Engineer: What surface does this minibinder cover on its target, an AAA family ATPase from Peptostreptococcaceae?

Analyst: The edge of a sheet and a neighbouring helix. Every structure and binding outcome here is computed, not measured.

Engineer: The target sequence is: MSKVIMMCGVCGSGKTTFAKKKEKEGFIRISIDEEMWKLYGARGIDYPNDNYEELSSIVESKLQNDIVNYIKEDKNLVIDFSFWNKSTRKYYKNFLEELGADIQLIYLKIDKETLKKRIESRNKNHDANSQFIDEKTFEMYYNGFEEPKDEGEVVITFFDK

The starting binder is: QPSPGTLRIVAAMDPDDEDLLVDFIDAVLAAHQEYRRAVRRNPGDGPAFYRQFERQAEELVEAYERRLERQ

Predicted complex (target, then binder):
């Protein structure tokens, strides 16, 4: 039975850091951002920003096929998607359950000011997981994020001390 | 309760120690998995297993925060 970890959190929450560590431990990391970077490059530089939703939909469909194959092979997965809204999380939970996977949903929650600082630091890098996010785009992501509730989630809320 | 419960925990963070953070998250998930297995084997004892999971998570937070303070 495949173990599948669904990572949930706003950009900068640490979900990619955790997912990469699980990958080093033998989990298969499934990431839309990594696949987009691999296939198309940097958003807004190597392809128009307006194309992102179309291209990411194609990539997501490809990754869903990969997930099916990995679960058939009894691989353990960490799915590093945004999981921004409840309907998407419900879709993936049902999709994975029908494949016979054992699913954990983890929500990494960090306060807005800390997230902003982490994004500002990340914007200095240039890779799949550190693509530039301006303040307006961050505000849209943060305010549009639908926190999980009654979805069987583990929530870890972090603050700076 | 027969289904897995939501666990909400609060912990300090040090952005400069990713290994400590990842180890903590991994420990919480492992404890949650133990809880889920226990409920599947004995669904009628779900509330007791949840309380045990909560105590475990609190201990993990305390251990993590002690390590964080020593850094």
């Amino acid at each position: 039975m495949s173990k599948v970890i669904m990572m949930c959190g706003v950009c900068g929450s640490g979900k990619t850091t955790f997912a990469k560590k699980k990958e080093k431990e033998g989990f298969i990391r499934i990431s839309i951002d990594e696949e987009m970077w691999k296939l198309y490059g940097a958003r807004g530089i190597d392809y128009p920003n307006d194309n992102y939703e179309e291209l990411s939909s194609i990539v997501e469909s490809k990754l869903q096929n990969d997930i099916v194959n990995y679960i058939k092979e009894d691989k353990n997965l960490v799915i590093d998607f945004s999981f921004w809204n409840k309907s998407t999380r419900k879709y993936y939970k049902n999709f994975l359950e029908e494949l016979g996977a054992d699913i954990q949903l983890i929500y990494l929650k960090i306060d807005k000011e800390t997230l902003k600082k982490r994004i500002e630091s990340r914007n200095k890098n240039h890779d799949a997981n550190s693509q530039f996010i301006d303040e307006k785009t961050f505000e849209m992501y943060y305010n549009g994020f639908e926190e999980p509730k009654d979805e069987g989630e583990v929530v870890i809320t972090f603050f700076d001390k | 309760q027969p289904s897995p419960g939501t666990l909400r925990i609060v912990a300090a963070m040090d952005p400069d120690d990713e290994d400590l953070l990842v180890d903590f998250i991994d420990a919480v998930l492992a404890a949650h998995q133990e809880y889920r297995r226990a409920v599947r084997r004995n669904p009628g004892d779900g509330p007791a297993f949840y309380r045990q999971f909560e105590r475990q998570a609190e201990e993990l937070v305390e251990a993590y925060e002690r390590r964080l303070e020593r850094q």

Substitution positions refer to the binder, and each round modifies the best design so far, the parent. Does I to L at position 25 favour binding or disfavour it?

Analyst: It is predicted to disfavour it, so the parent stays. Both side chains reach from the binder's first helix to target F18, L108 and I156. The unchanged partners don't explain the loss, though isoleucine's shape may fit better.

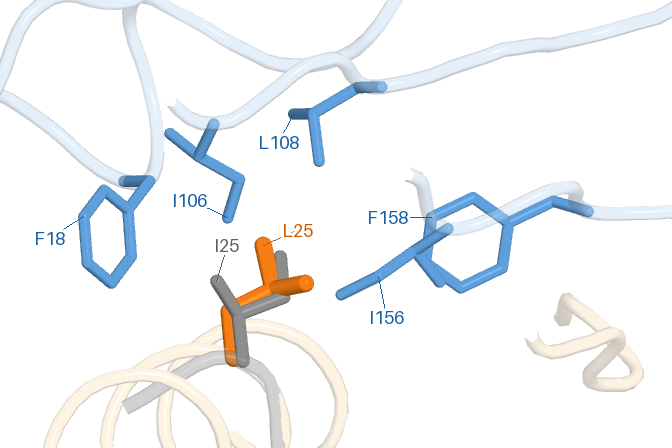
I to L at position 25 near target F18, L108 and I156, with the old side chain gray, the new orange and the target blue. The close-ups each come from a single predicted structure, whose polar contacts are dashed; the discussion ignores those that don't recur across predictions.

Engineer: Would R to K at position 8, I to M at 9, I to V at 25 and R to Y at 36 strengthen the grip?

Analyst: No, the predicted grip is far weaker, with no reliable placement. In the parent, binder R8 and R36 form salt bridges with target E153 and D102, while I9 and I25 touch target I156. Tyrosine cannot keep a salt bridge, but no single substitution can be blamed.

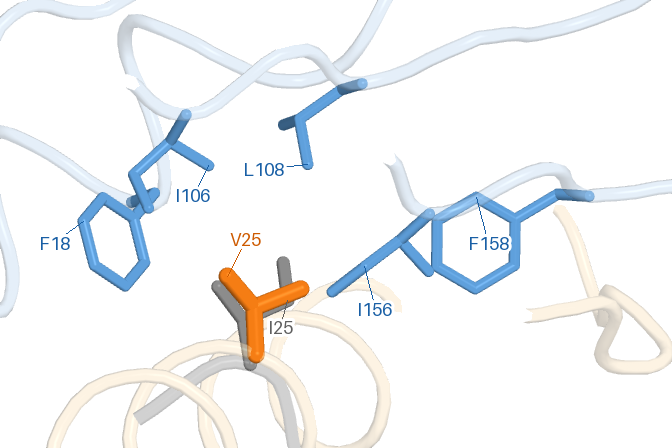
I to V at position 25 near target F18, L108 and I156.

Engineer: Predict how T to P at position 6 with H to N at 32 affects complex formation.

Analyst: It is predicted to be disfavoured. Proline in the binder's loop lacks threonine's hydrogen bond to target E153, while asparagine keeps histidine's contacts with target Q104 and V154. The lost bond may matter, but neither change is isolated.

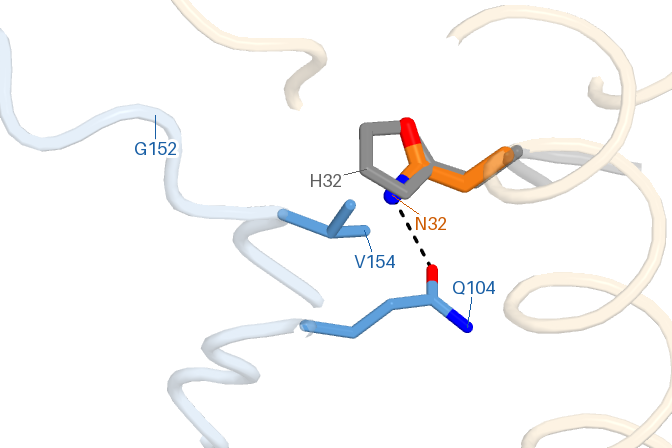
H to N at position 32 near target Q104 and V154.

Engineer: Is complex formation favoured or disfavoured by L to D at position 7, I to M at 9, E to S at 18 and D to G at 19?

Analyst: Strongly disfavoured in the prediction, which finds no dependable arrangement. Binder L7 and I9 pair their backbones with the target's edge strand, E18 touches target T17, and D19 bridges to target K21. Aspartate suits strands poorly and glycine loosens helices, so several causes are plausible.

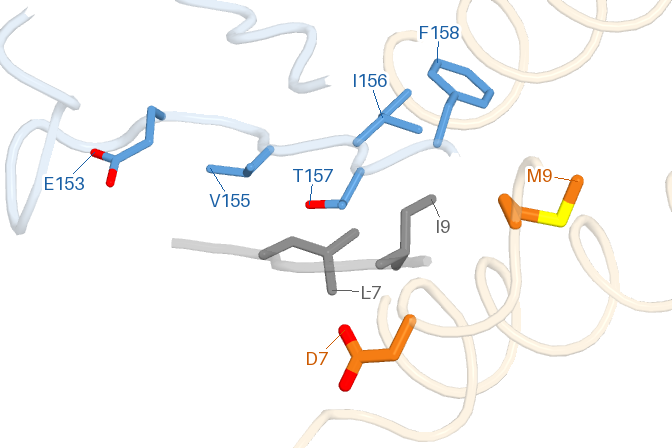
L to D at position 7 and I to M at 9, overlaid on the parent's pose near target E153, V155 and T157.

Engineer: Does V to T at position 10 strengthen the binder's hold?

Analyst: Yes, predicted binding strengthens, making this the parent. Both residues lie against target F159, and binder Q33 gains contact with target K3. Threonine keeps a strand-friendly branched shape while adding polarity, though the contacts offer no clear cause.

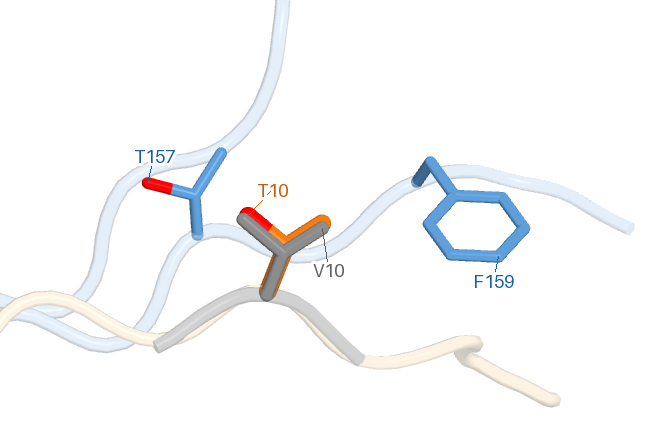
V to T at position 10 near target T157 and F159.

Engineer: True or false: A to P at position 12 with V to L at 22 strengthens binding.

Analyst: True, predicted binding improves, and both carry forward. Proline keeps alanine's contacts with target F159 and K161. The longer leucine adds target T17 to F18 and K21. Binder M13 gains backbone bonding to target K161 and binder D26 bridges to target K21, although binder L29 leaves target V154. The credit belongs to the pair.

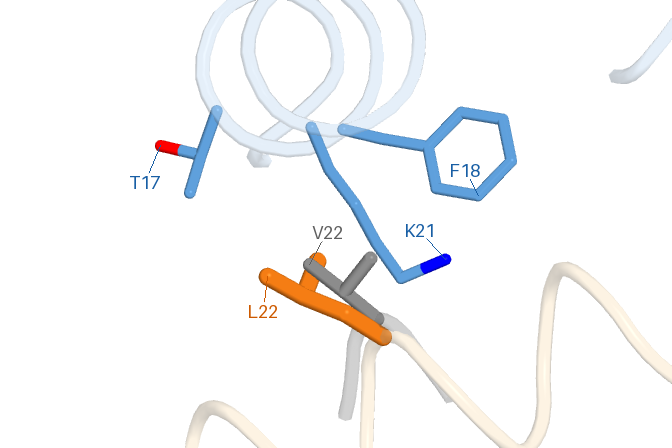
V to L at position 22 near target T17, F18 and K21.

Engineer: Does P to L at position 4 favour binding or disfavour it?

Analyst: Neither, the prediction suggests, so the parent stays. Either loop residue only grazes target G152, probably leaving leucine little to bury. Binder P12 loses contact with target K161 at no evident cost.

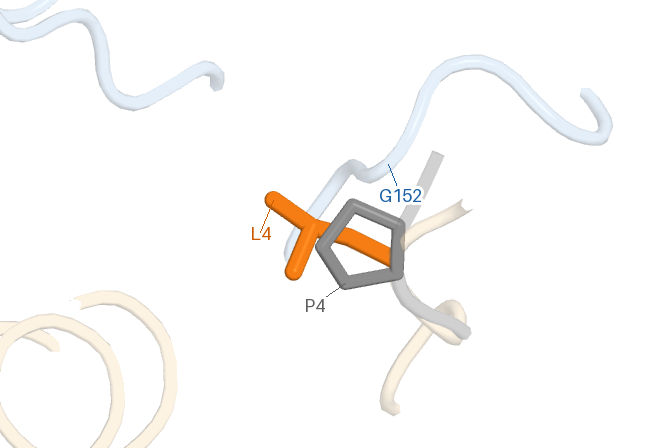
P to L at position 4 near target G152.

Engineer: Would E to H at position 18 with F to W at 24 strengthen the grip?

Analyst: No, the modelled grip is much weaker. Histidine scarcely reaches target T17, and tryptophan loses phenylalanine's contacts with target I156 and F158. Binder I9, P12 and M13 also shed contacts. The larger ring may not fit, though histidine could contribute.

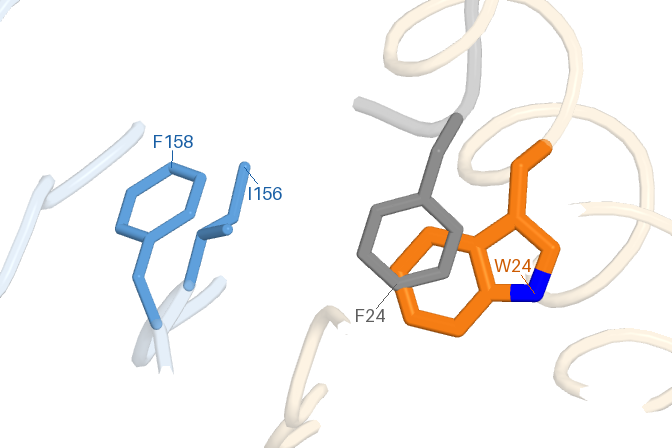
F to W at position 24 near target I156 and F158.

Engineer: Predict the effect of T to S at position 6 with M to I at 13.

Analyst: Complex formation is predicted to be essentially unaffected, and neither is kept. Serine adds hydrogen bonds to target G152 and E153. Isoleucine retains target F158 and F159 but loses methionine's contact with I110 and backbone bond to K161. These differences may offset each other or matter little.

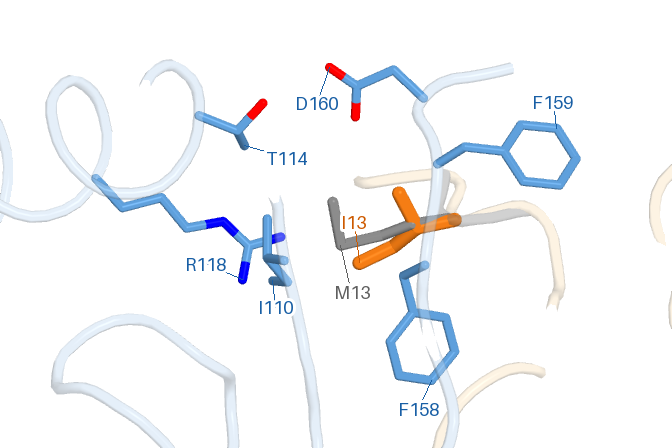
M to I at position 13 near target I110, F158 and F159.

Engineer: Is complex formation favoured or disfavoured by A to G at position 11, E to A at 18, D to E at 26 and R to K at 40?

Analyst: Heavily disfavoured in the model, leaving the placement uncertain. In the parent, A11 pairs with the target strand and touches F158, E18 meets target T17, D26 bridges to target K21 and K22, and R40 to target D102. Glycine could loosen the strand, but the cause is unresolved.

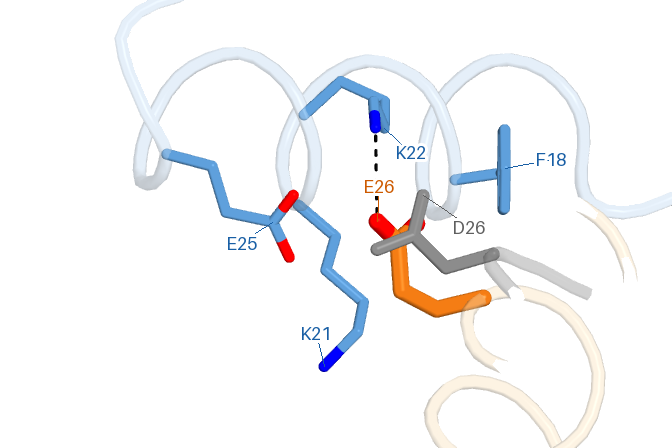
D to E at position 26 near target K21, K22 and E25.

Engineer: Does R to M at position 8 with I to D at 9 strengthen the hold?

Analyst: No, predicted binding gets far weaker, without a trustworthy pose. Methionine cannot replace arginine's salt bridge to target E153, and aspartate puts charge where isoleucine meets the hydrophobic target I156. Either could be responsible.

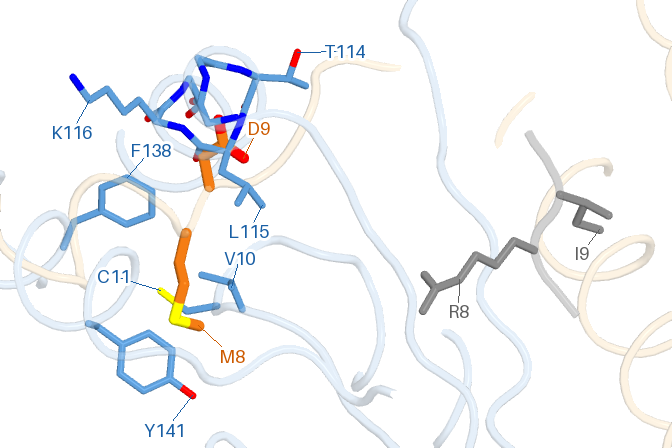
R to M at position 8 and I to D at 9, overlaid on the parent's pose, with target V10, C11, K112 and F138 among the residues drawn.

Engineer: True or false: L to I at position 22 strengthens binding.

Analyst: False; predicted binding weakens. Isoleucine still meets target T17, F18 and K21, and binder Q33 gains a hydrogen bond to target D102. However, binder D26 loses its F18 contact and K21 salt bridge. Branching near the backbone, as in the original valine, may suit this helix site less well.

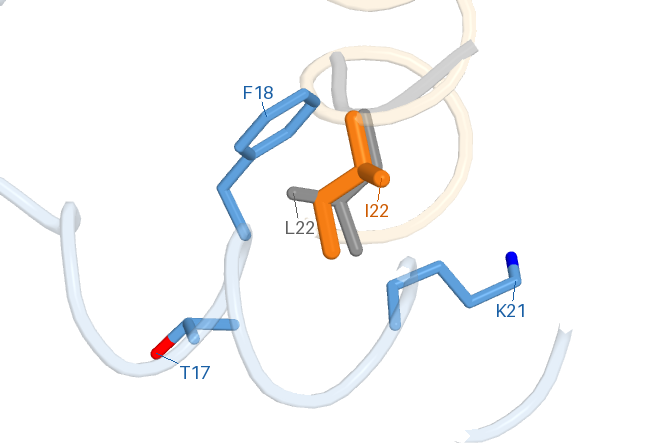
L to I at position 22 near target T17, F18 and K21.

Engineer: Do R to F at position 8, L to H at 21, D to Y at 26 and R to K at 36 favour binding or disfavour it?

Analyst: They greatly disfavour predicted binding. Phenylalanine forfeits the salt bridge to target E153, and tyrosine those to K21 and K22, despite hydrogen bonding to E25. Histidine still touches target F158, and lysine still bridges to D102. Lost charge pairing may contribute, as may contacts shed by binder I9, M13 and L29.

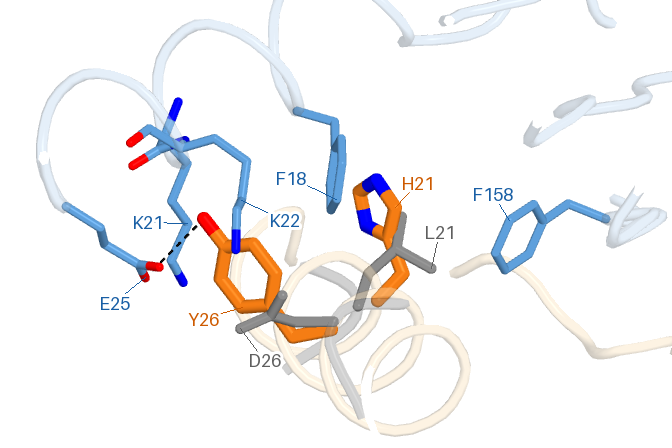
D to Y at position 26 and L to H at 21 near target K21, K22, E25 and F158.

Engineer: Would T to N at position 10 with L to V at 29 strengthen the grip?

Analyst: No, predicted binding stays roughly level, so neither is kept. Asparagine still touches target F159. The shorter valine loses target I5 but retains F18, I106 and the backbone bond to Q104, perhaps enough here. Binder H32 adds packing against target Q104, while binder F24 leaves target I156.

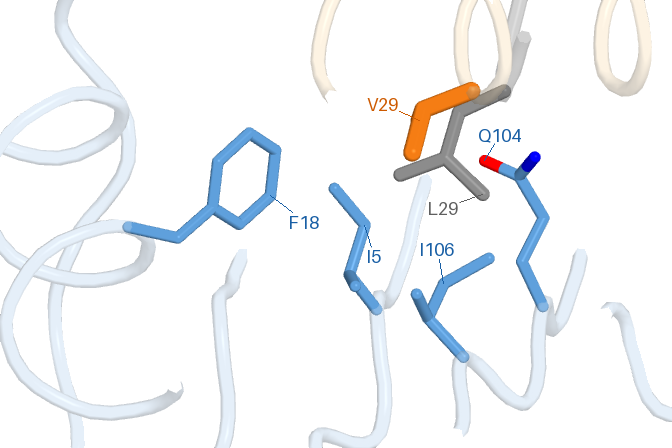
L to V at position 29 near target I5, F18, Q104 and I106.

Engineer: Predict the effect of S to P at position 3, P to A at 4, E to L at 18 and L to N at 29.

Analyst: Complex formation is predicted to be strongly disfavoured. The loop residues remain peripheral, and position 18 loses target T17. Asparagine touches target Q104 and I106 but gives up I5, F18 and the backbone bond. A polar group probably suits this hydrophobic patch poorly, though it isn't isolated.

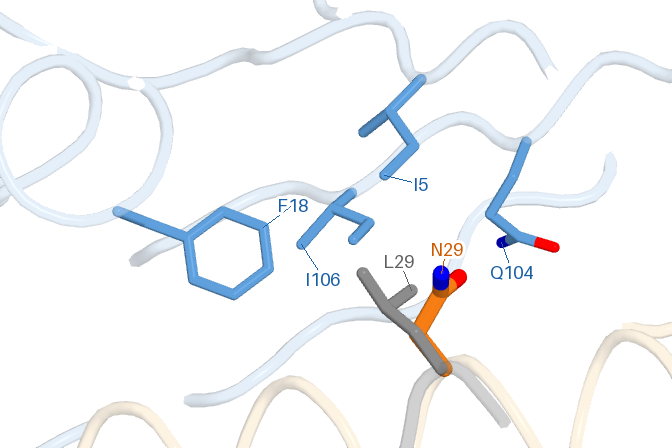
L to N at position 29 near target I5, F18, Q104 and I106.

Engineer: Is complex formation favoured or disfavoured by T to S at position 6 alone?

Analyst: Neither, as modelled, so the parent stays. Where threonine simply rests against target E153, serine hydrogen bonds to it and G152. Such bonds may merely replace bonds to water.

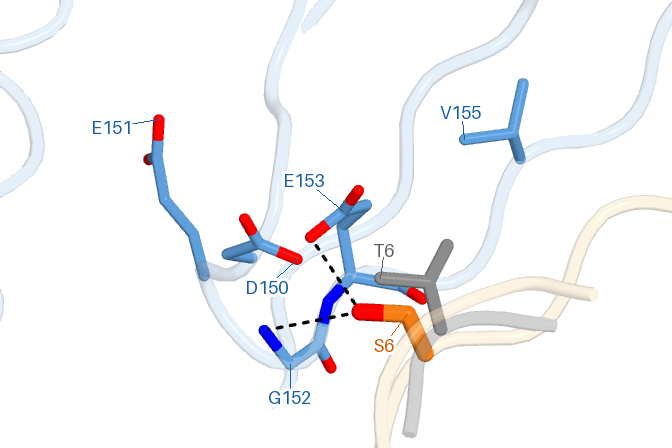
T to S at position 6 near target G152 and E153.

Engineer: Does T to S at position 6 with R to I at 8 strengthen the hold?

Analyst: No, predicted binding gets weaker. Isoleucine keeps target V155 but loses the E153 salt bridge, and serine now bonds only to target G152. Since serine alone is neutral, losing arginine is the likely cause.

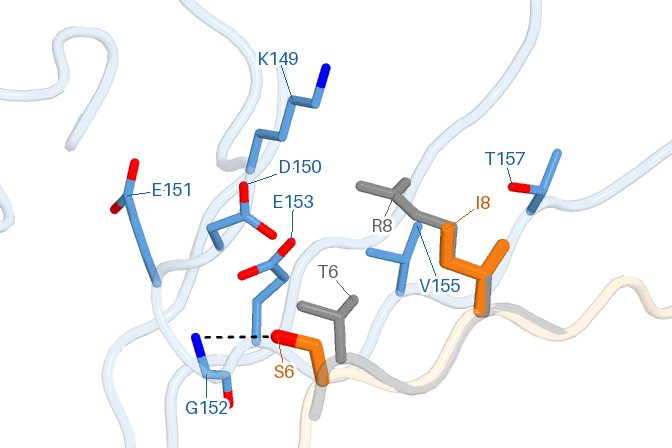
T to S at position 6 and R to I at 8 near target G152, E153 and V155.

Engineer: True or false: P to L at position 4, T to S at 6, M to L at 13 and R to A at 67 strengthen binding.

Analyst: True, predicted binding improves, and all are kept. L4 skims target G152, and S6 hydrogen bonds to G152 and E153; each substitution is neutral alone. L13 retains target F158 and F159 but loses I110 and K161. Position 67, in the second helix, makes no lasting target contact either way. The contacts don't explain the gain.

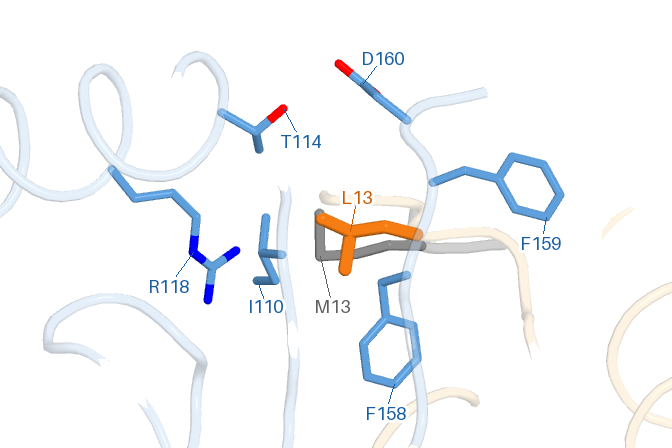
M to L at position 13 near target I110, F158 and F159.

Engineer: Which design is best overall?

Analyst: This one, predicted to bind far better than the start: QPSLGSLRITAPLDPDDEDLLLDFIDAVLAAHQEYRRAVRRNPGDGPAFYRQFERQAEELVEAYERALERQ

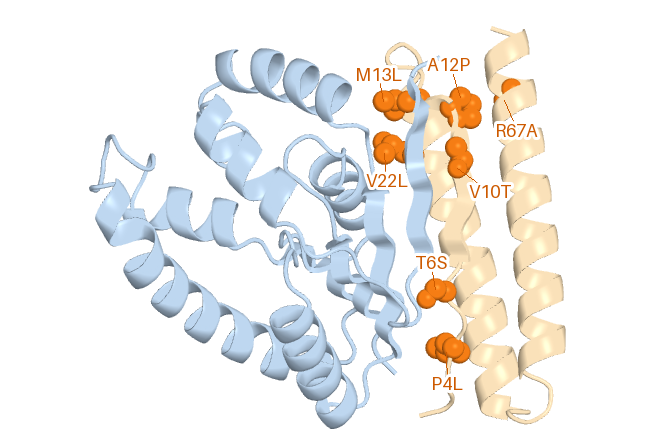
The final complex, target pale blue and binder pale orange, with side chains that differ from the start as orange spheres.

Engineer: What does this target want from a binder?

Analyst: The predictions favour a strand at positions 7 to 13 pairing with target E153 to F159, with arginine at 8, hydrophobic I9, threonine at 10, and P12 in the company of L22. Alongside it, binder L21, L22, F24, I25, V28 and L29 cover the hydrophobic surface around target F18, I106, I156 and F158. Shape matters: leucine is preferred at 22, isoleucine at 25.

Around that core, the favoured design pairs D26 with target K21 and K22, H32 with target Q104, and R36 and R40 with target D102. The predictions argue against removing the charge at 8 and, less certainly because those changes come in groups, against aspartate or glycine in the strand, tryptophan at 24 and asparagine at 29.